A protein surface that mixes greasy patches with acidic side chains asks two things of a binder: to cover the carbon, and to avoid leaving charged or polar groups buried without partners. The site considered here, on an antibiotic biosynthesis monooxygenase from Thermincola, was such a surface. It ran from a helix carrying leucines, alanines, a phenylalanine and several glutamates, through a short loop, into a beta strand.

The target sequence was: MIISIGRLVFKPGMEAKGLETVFENSALGAEQKGCLEATVLQNLDNPAEVLLISKWQDQVSYSNAITNLKRDPKARRLFLKVLPQLEKQPTYASYKILPT

The binder was a nanobody of 126 residues, which started as: EVQLQASGGGLVQAGGSLRLSCAASGRIAEIGSAAWFRQAPGKEREFVTAISWSSGSTSYTDSVKGRFTISRDNAKNTVYLEMNSLKPEDTAVYYCATRVTWSRNLVLPSSAYDYWGQGTQVTVSS

Predicted structure:
């Protein structure tokens, strides 16, 4: 299993509108094969910052989901809708879960 | 930030029906889920049913399948539980709960839920 973390920072005053767009986009991602969990977090000290946390069965299922979403016209329109709401480029990273 | 109000409990005879409601105030996470749990006297709180806010997908514990139906009305931020063919074994306090995390598996322990209602008593007499 792996974790994907996306970090988005909205322009001042765009937080509510940006969250609407993020919730729509997250629903499309959650429908992809191999997505196990998905959550949207807001930074308590900076409400313009959100994290997109998703858990995936494996790296292959995650990579396939990204490819599918890049080809999906609805996902592409949502991405183009969110870009002008962002203060800066979103960042994404994938993480392996370490045994504890 | 989310407050849940469960209602619709009461006393019914075995074989009867009840409809529970759970209204959420505040913002719900549309990718999340809502569930009903129940707790009989002297027993642990147990999962009854859950529904995804976004997809409407449902899951039921085996003892209620075919008798209970969960539904939601996203416009009213409300979840319903229709209970038919009630048995004395269904007697419990029924709790509604919401979870903000989307999960493919809807059958989750009570510790997975973020917000809880106060509960409503359902009593089924013979």
């Amino acid at each position: 299993m792996i974790i994907s973390i996306g970090r988005l920072v909205f322009k001042p005053g765009m937080e509510a509108k940006g969250l609407e767009t993020v919730f729509e986009n997250s629903a499309l991602g959650a429908e992809q094969k191999g997505c196990l969990e998905a959550t949207v977090l807001q930074n308590l000290d900076n409400p313009a910052e959100v994290l997109l946390i998703s858990k995936w069965q494996d790296q292959v299922s995650y990579s396939n989901a990204i490819t599918n979403l890049k080809r999906d016209p609805k996902a592409r329109r949502l991405f183009l809708k969110v870009l002008p709401q962002l203060e800066k480029q979103p960042t994404y990273a994938s993480y392996k879960i370490l045994p504890t | 930030e989310v407050q849940l109000q469960a209602s619709g409990g009461g006393l019914v005879q075995a074989g009867g029906s009840l409809r529970l409601s759970c209204a959420a105030s505040g913002r719900i996470a549309e990718i999340g889920s809502a569930a009903w749990f129940r707790q009989a006297p002297g027993k642990e709180r147990e999962f009854v049913t859950a529904i995804s806010w976004s997809s409407g997908s449902t899951s039921y514990t085996d003892s209620v399948k075919g008798r209970f139906t969960i539904s939601r009305d996203n416009a009213k931020n409300t979840v319903y539980l229709e209970m038919n063919s009630l048995k004395p074994e269904d007697t419990a306090v029924y709790y509604c709960a919401t979870r903000v995390t989307w999960s493919r598996n809807l059958v989750l322990p009570s510790s997975a839920y973020d917000y809880w209602g106060q509960g409503t008593q359902v009593t089924v007499s013979s």

Residues are numbered sequentially along each chain, not by an antibody scheme. Every structure and every reported effect came from computer prediction, not from measurement.

In the starting model, the binder's CDR1 loop lay against the helix, while CDR3 ran along the strand, from the target's Leu36 to Thr39. Each round was built on the current lead, initially this design, and compared with it.

Round 1 made p.Arg27Met in CDR1, and the modelled interface deteriorated sharply. The binder's Arg27 had rested against the target's Leu19 and Phe23. Methionine might seem a natural partner for those hydrophobic residues, yet no reliable pose emerged, suggesting that arginine's reach or charge mattered as well.

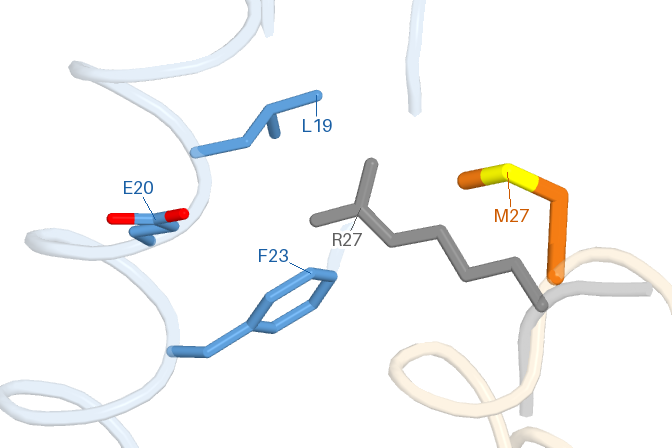
The p.Arg27Met variant laid onto the earlier pose near target Leu19, Glu20 and Phe23, with the old side chain gray, the new one orange and target residues blue. Each close-up shows one of several predicted models, with close polar atoms joined by dashes; the text follows the consensus of the predictions, so the two can differ.

With p.Ser103Gly in CDR3, round 2 brought a large deterioration. The serine had only grazed the target's Leu36 and Glu37, so lost contacts hardly explained why the model could no longer place the binder with confidence. Glycine may have loosened the loop where it met the strand.

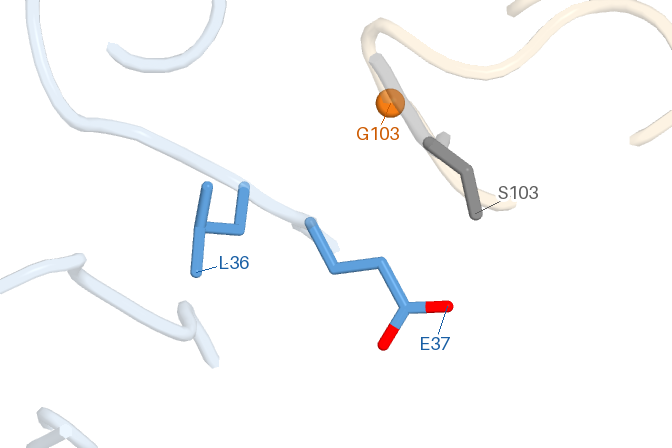
The p.Ser103Gly substitution beside target Leu36 and Glu37.

Round 3 tried p.Trp102Leu, and the interface fared far worse. This CDR3 tryptophan had covered the target's Ala30, Cys35, Leu36 and Glu37, while its backbone hydrogen-bonded to that of Ala38. The leucine variant had no dependable pose. A smaller, branched side chain probably could not replace a flat ring spanning helix and strand.

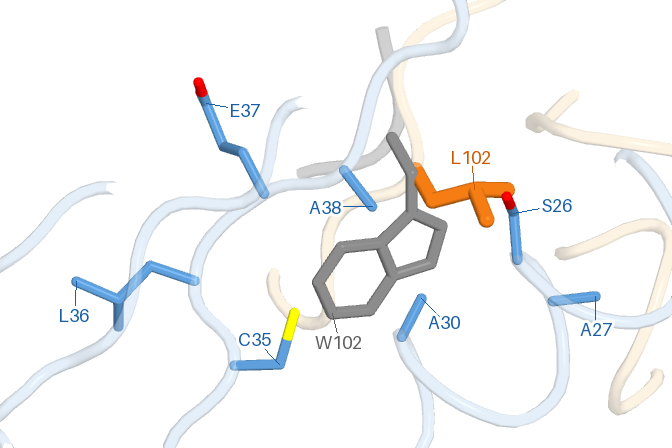
The p.Trp102Leu substitution among target Ala30, Cys35, Leu36, Glu37 and Ala38.

In round 4, p.Arg27Ala made the modelled interface much poorer. Alanine removed nearly all of the side chain that had lain on the target's Leu19 and Phe23, and the placement became uncertain. Neither a long neutral residue nor a short one had stood in for this arginine.

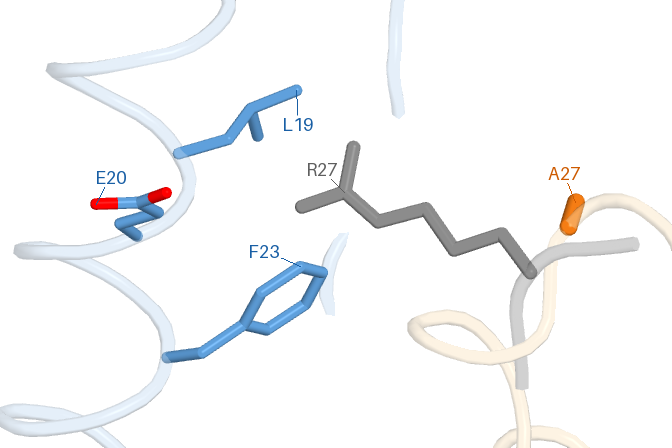
The p.Arg27Ala variant laid onto the earlier pose, with target Leu19, Glu20 and Phe23.

A steep deterioration followed p.Arg99Gly in round 5. The binder's Arg99, in CDR3, had formed a salt bridge with the target's Glu37, and the variant gave no trustworthy complex. Glycine removed the charge, removed bulk and freed the backbone all at once, so the salt bridge was only one possible cause.

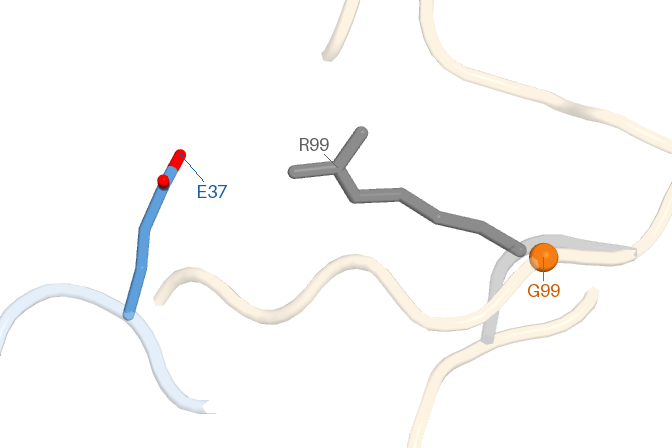
The p.Arg99Gly variant laid onto the earlier pose, opposite target Glu37.

Round 6 combined p.Arg99Leu/p.Thr101Asn/p.Arg104Tyr, and the interface deteriorated severely. Besides Arg99's salt bridge, these CDR3 positions had supplied a hydrogen bond from Thr101 to the target's Thr39, and bonds from Arg104 to the target backbone at Gln32, Cys35 and Leu36. Much of the loop's polar chemistry changed together, and the resulting loss of a credible pose could not be assigned to any one substitution.

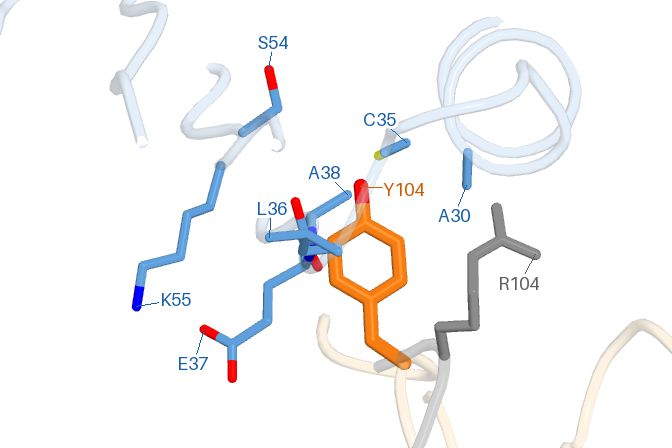
The p.Arg104Tyr substitution, its variant laid onto the earlier pose, near target Cys35, Leu36, Glu37 and Ala38.

For round 7, p.Trp102Tyr/p.Arg104Ser/p.Ala112Leu left the modelled interface far weaker. Tyrosine kept a ring at binder position 102, serine lacked arginine's reach toward the backbone of the target's loop, and Ala112 had made no consistent contact. With no well-defined pose to inspect, their separate effects remained unknown.

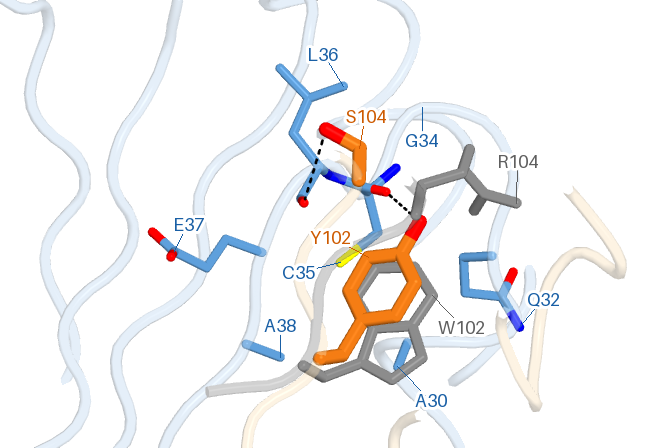
The p.Trp102Tyr and p.Arg104Ser substitutions with target Ala30, Gln32 and Gly34 through Ala38.

Round 8 introduced p.Glu30Leu/p.Ser54Phe/p.Trp102Tyr, and the modelled interface improved. Neither Glu30 in CDR1 nor Ser54 in CDR2 had steadily touched the target. Now Leu30 brushed the target's Phe23, Glu24 and Ala27, and Phe54 settled on its Ala27, Leu28 and Glu31. The binder's Tyr102 retained the tryptophan's contacts, added packing on target Ala38 and hydrogen-bonded to the backbone of target Ala30.

Covering more of the helix while removing an acid near its glutamates plausibly helped, although no single substitution could take the credit. The gain came despite the loss of the salt bridge from the binder's Arg99, and it showed that Tyr102 was acceptable in this company. All three substitutions were carried forward.

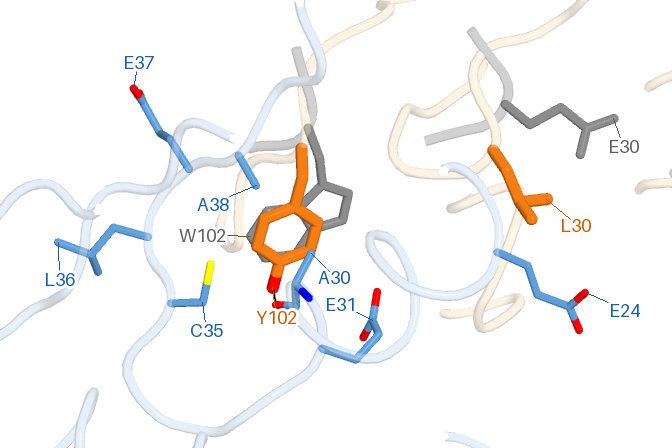
The p.Trp102Tyr and p.Glu30Leu substitutions with target Glu24, Ala30, Glu31 and Cys35 through Ala38.

The interface deteriorated greatly in round 9, with p.Ser55Gly/p.Tyr102Trp/p.Arg104Gln. In the current lead, the binder's Ser55 lay against the target's Glu31, Tyr102 bonded to the helix backbone, and Arg104 bonded to the loop and strand. The variant could not be placed convincingly. Tryptophan had been accommodated at the start, so its return was not clearly to blame.

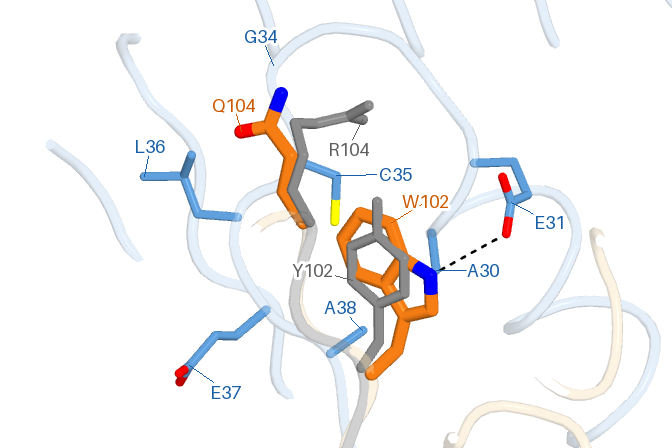
The p.Tyr102Trp and p.Arg104Gln substitutions near target Ala30, Glu31 and Gly34 through Ala38.

Round 10 made p.Thr101Ser, and the modelled interface improved. In the current lead, the binder's Thr101 no longer bonded to the target's Thr39 and only skimmed it and Ala38. Serine restored the hydrogen bond, and the binder's Arg104 gained packing against target Leu36. Dropping a methyl group may have let the hydroxyl turn toward its partner. Ser101 joined the lead.

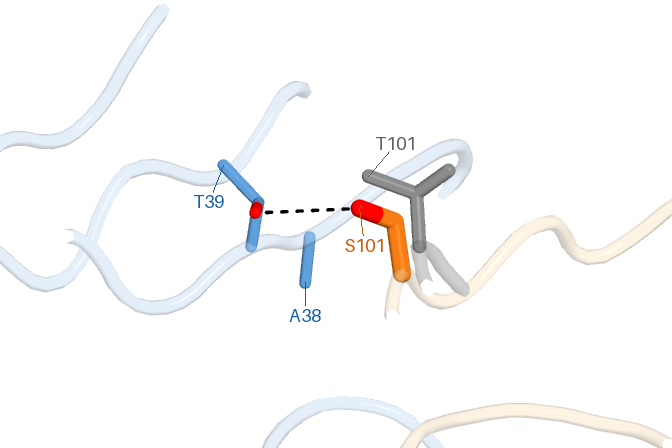
The p.Thr101Ser substitution beside target Ala38 and Thr39.

Next, p.Ile31Val/p.Phe54Tyr/p.Ser55Asn caused a major deterioration in round 11. The binder's Ile31 had nestled among the target's Ser26, Ala27, Ala30 and Ala38, Phe54 had covered part of the helix, and Ser55 had just reached Glu31. Each change looked conservative, but together they left the pose unresolved. Valine may have underfilled its space, or the larger polar groups may have fitted poorly against the helix.

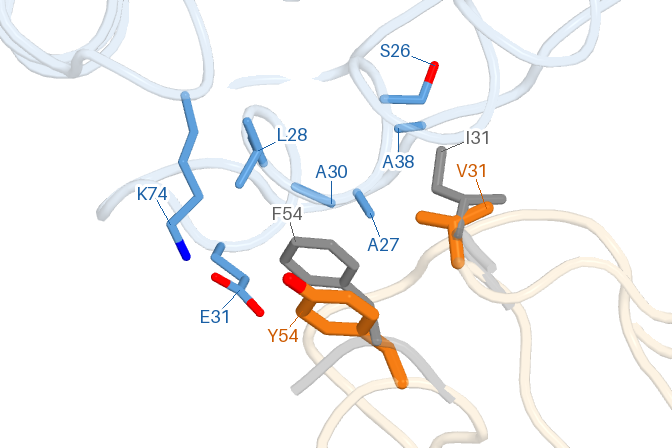
The p.Ile31Val and p.Phe54Tyr substitutions with target Ser26, Ala27, Leu28, Ala30, Glu31 and Ala38.

Round 12 tested p.Ser101Ile, and the modelled interface became far worse. Isoleucine had no hydroxyl to offer the target's Thr39 and brought a bulky branch close to the strand. No reliable complex was predicted, consistent with a position that preferred a small hydrogen-bonding side chain.

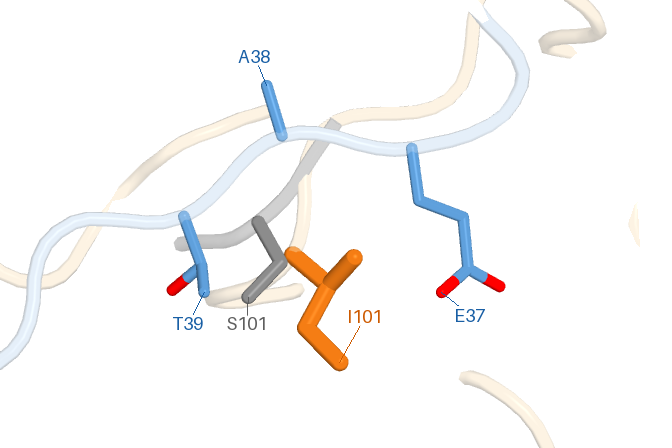
The p.Ser101Ile substitution next to target Glu37, Ala38 and Thr39.

In round 13, p.Ser52Arg in CDR2 improved the modelled interface greatly. Like the serine before it, the arginine made only glancing contact with the target's Glu31. That glutamate now packed against the binder's Tyr102 and no longer against Phe54. These modest shifts did not explain so large a gain. A positive charge near an acidic helix may have helped, though no salt bridge appeared. Arg52 was kept.

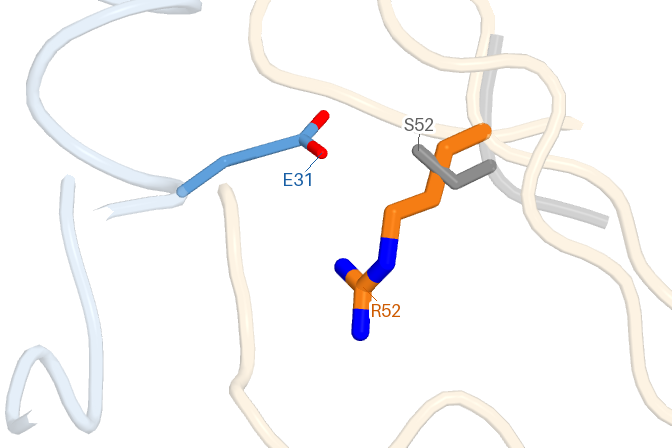
The p.Ser52Arg substitution near target Glu31.

Round 14, p.Val107Ser, left the interface essentially unchanged. Neither side chain at this CDR3 position made lasting contact with the target, which probably explained the indifference to a switch from hydrophobic to polar. The current lead retained valine.

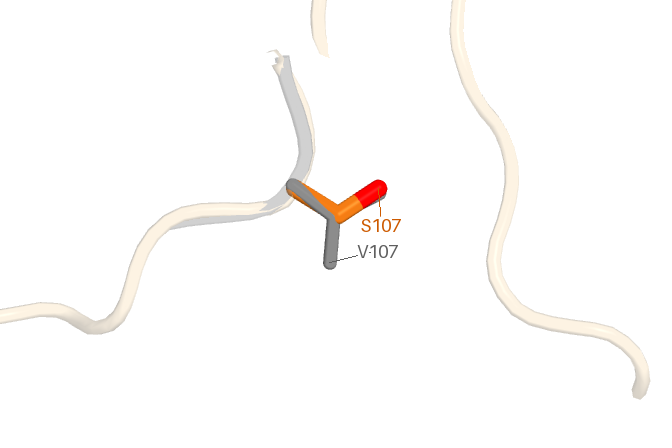
The p.Val107Ser substitution, with no target residue close enough to be drawn.

With p.Phe54Leu/p.Ser101Thr/p.Tyr102His, the modelled interface deteriorated heavily in round 15. The binder's Leu54 still met the target's Ala27 and Leu28, but Thr101 touched Thr39 without the hydrogen bond. His102 bonded to the backbones of target Ala30 and Ala38, yet lost tyrosine's packing on Cys35, Leu36 and Glu37. The binder's Leu30 also slipped off target Glu24. Thinner coverage of the strand was a plausible cause, though the substitutions could not be ranked.

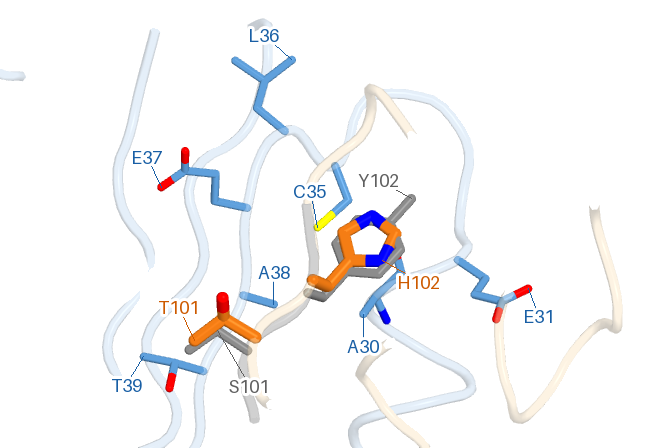
The p.Tyr102His and p.Ser101Thr substitutions with target Ala30, Glu31 and Cys35 through Thr39.

Round 16 brought p.Arg52Lys/p.Ser101Gly/p.Arg104Phe and a much poorer interface. Lys52 stayed at the fringe of the target's Glu31, and Phe104 preserved both the packing and the backbone bond with target Leu36. Gly101, however, lost the hydrogen bond to Thr39. Around target Glu31, the binder's Ser55 traded a hydrogen bond for simple packing, and Tyr102 lost contact while regaining its bond to the backbone of target Ala30. The missing hydroxyl at 101 was a suspect, but so were both lost arginines.

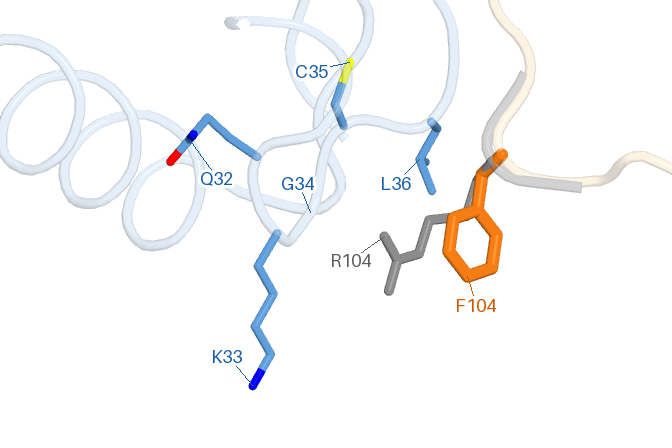
The p.Arg104Phe substitution beside target Gln32 through Leu36.

The modelled interface held steady with p.Asn105Asp in round 17. This CDR3 residue had no persistent target contact before or after, so the added negative charge was probably too far from the target to matter. It was not adopted.

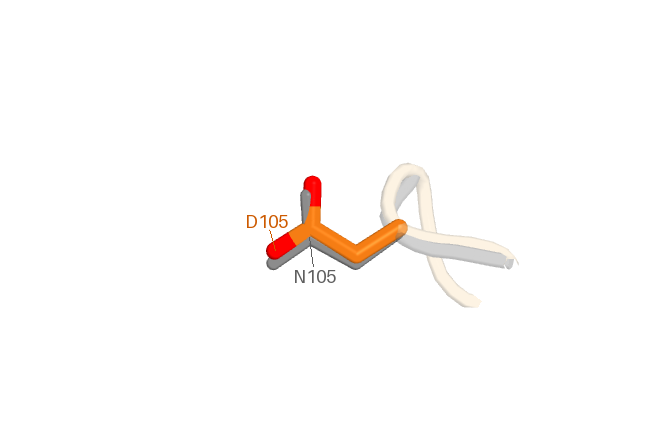
The p.Asn105Asp substitution, with no target residue near enough to appear.

Round 18 made p.Phe54Leu alone, and the modelled interface deteriorated. Leucine touched the same target residues, Ala27 and Leu28, and the binder's Tyr102 even gained a hydrogen bond to the backbone of target Ala30. The broad phenyl ring presumably covered the helix more completely. The drop was smaller than in round 15, implying that the changes at 101 and 102 had together added to that loss.

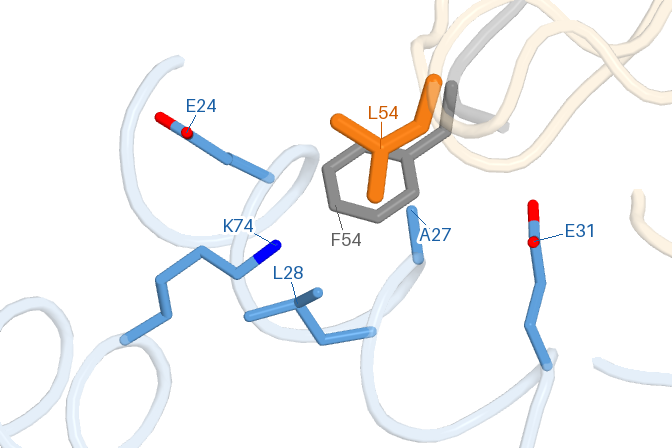
The p.Phe54Leu substitution with target Glu24, Ala27, Leu28, Glu31 and Lys74.

In round 19, p.Leu30Tyr/p.Ile31Val/p.Arg52Ser produced a large deterioration. The binder's Leu30 had lain on the target's Phe23 and Glu24, and Ile31 had filled the space between helix and strand. The variant had no convincing pose. Undoing Arg52 probably contributed, but earlier leads had held a pose with serine there, so the CDR1 changes likely mattered too.

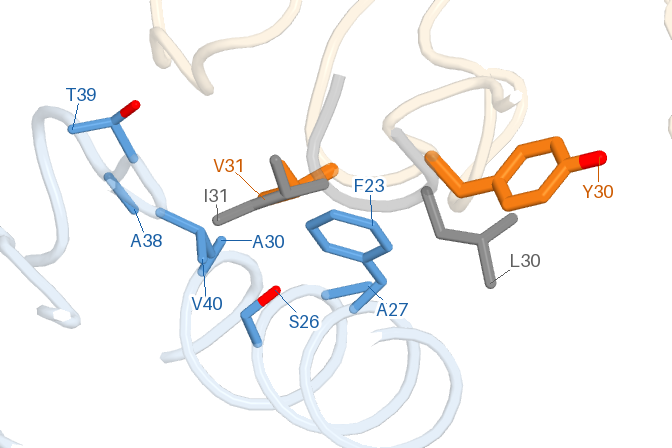
The p.Ile31Val and p.Leu30Tyr substitutions near target Phe23, Ser26, Ala27, Ala30 and Ala38.

The best design overall was the lead from round 13, carrying p.Glu30Leu/p.Ser52Arg/p.Ser54Phe/p.Thr101Ser/p.Trp102Tyr. Its interface was confidently predicted and far better than that of the start.

Its sequence was: EVQLQASGGGLVQAGGSLRLSCAASGRIALIGSAAWFRQAPGKEREFVTAIRWFSGSTSYTDSVKGRFTISRDNAKNTVYLEMNSLKPEDTAVYYCATRVSYSRNLVLPSSAYDYWGQGTQVTVSS

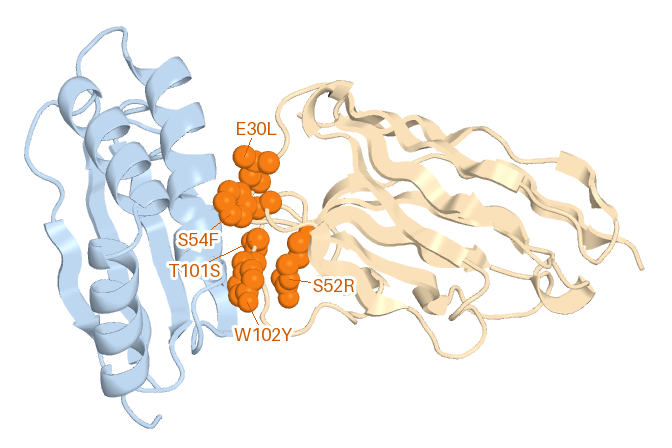
The whole final complex, with the target pale blue, the binder pale orange and the side chains that differ from the start as orange spheres.

Along the target's helix, the predictions favored broad, mostly hydrophobic coverage: the binder's Leu30 on Phe23 and Glu24, Ile31 among Ser26, Ala27, Ala30 and Ala38, and Phe54, in preference to leucine, on Ala27 and Leu28. They also favored arginine at binder position 27, against target Phe23, and at 52, near target Glu31, which accepted a hydrogen bond from the binder's Ser55.

Along the strand, they favored a small hydroxyl at binder position 101 for target Thr39, and a large aromatic ring at 102, tyrosine in the best design, bridging to the helix. Backbone hydrogen bonds from binder positions 102 and 104 to target Ala38 and Leu36 held the loop in register. Arg104 was safest left alone, although it was only ever replaced alongside other residues.

The models argued against glycine at binder positions 99 and 103, isoleucine at 101, leucine at 102, and methionine or alanine at 27. The swaps at 105 and 107, away from the target, made little difference. Light contact was no guarantee of such freedom, since positions 52 and 103 scarcely reached the target and still had large predicted effects.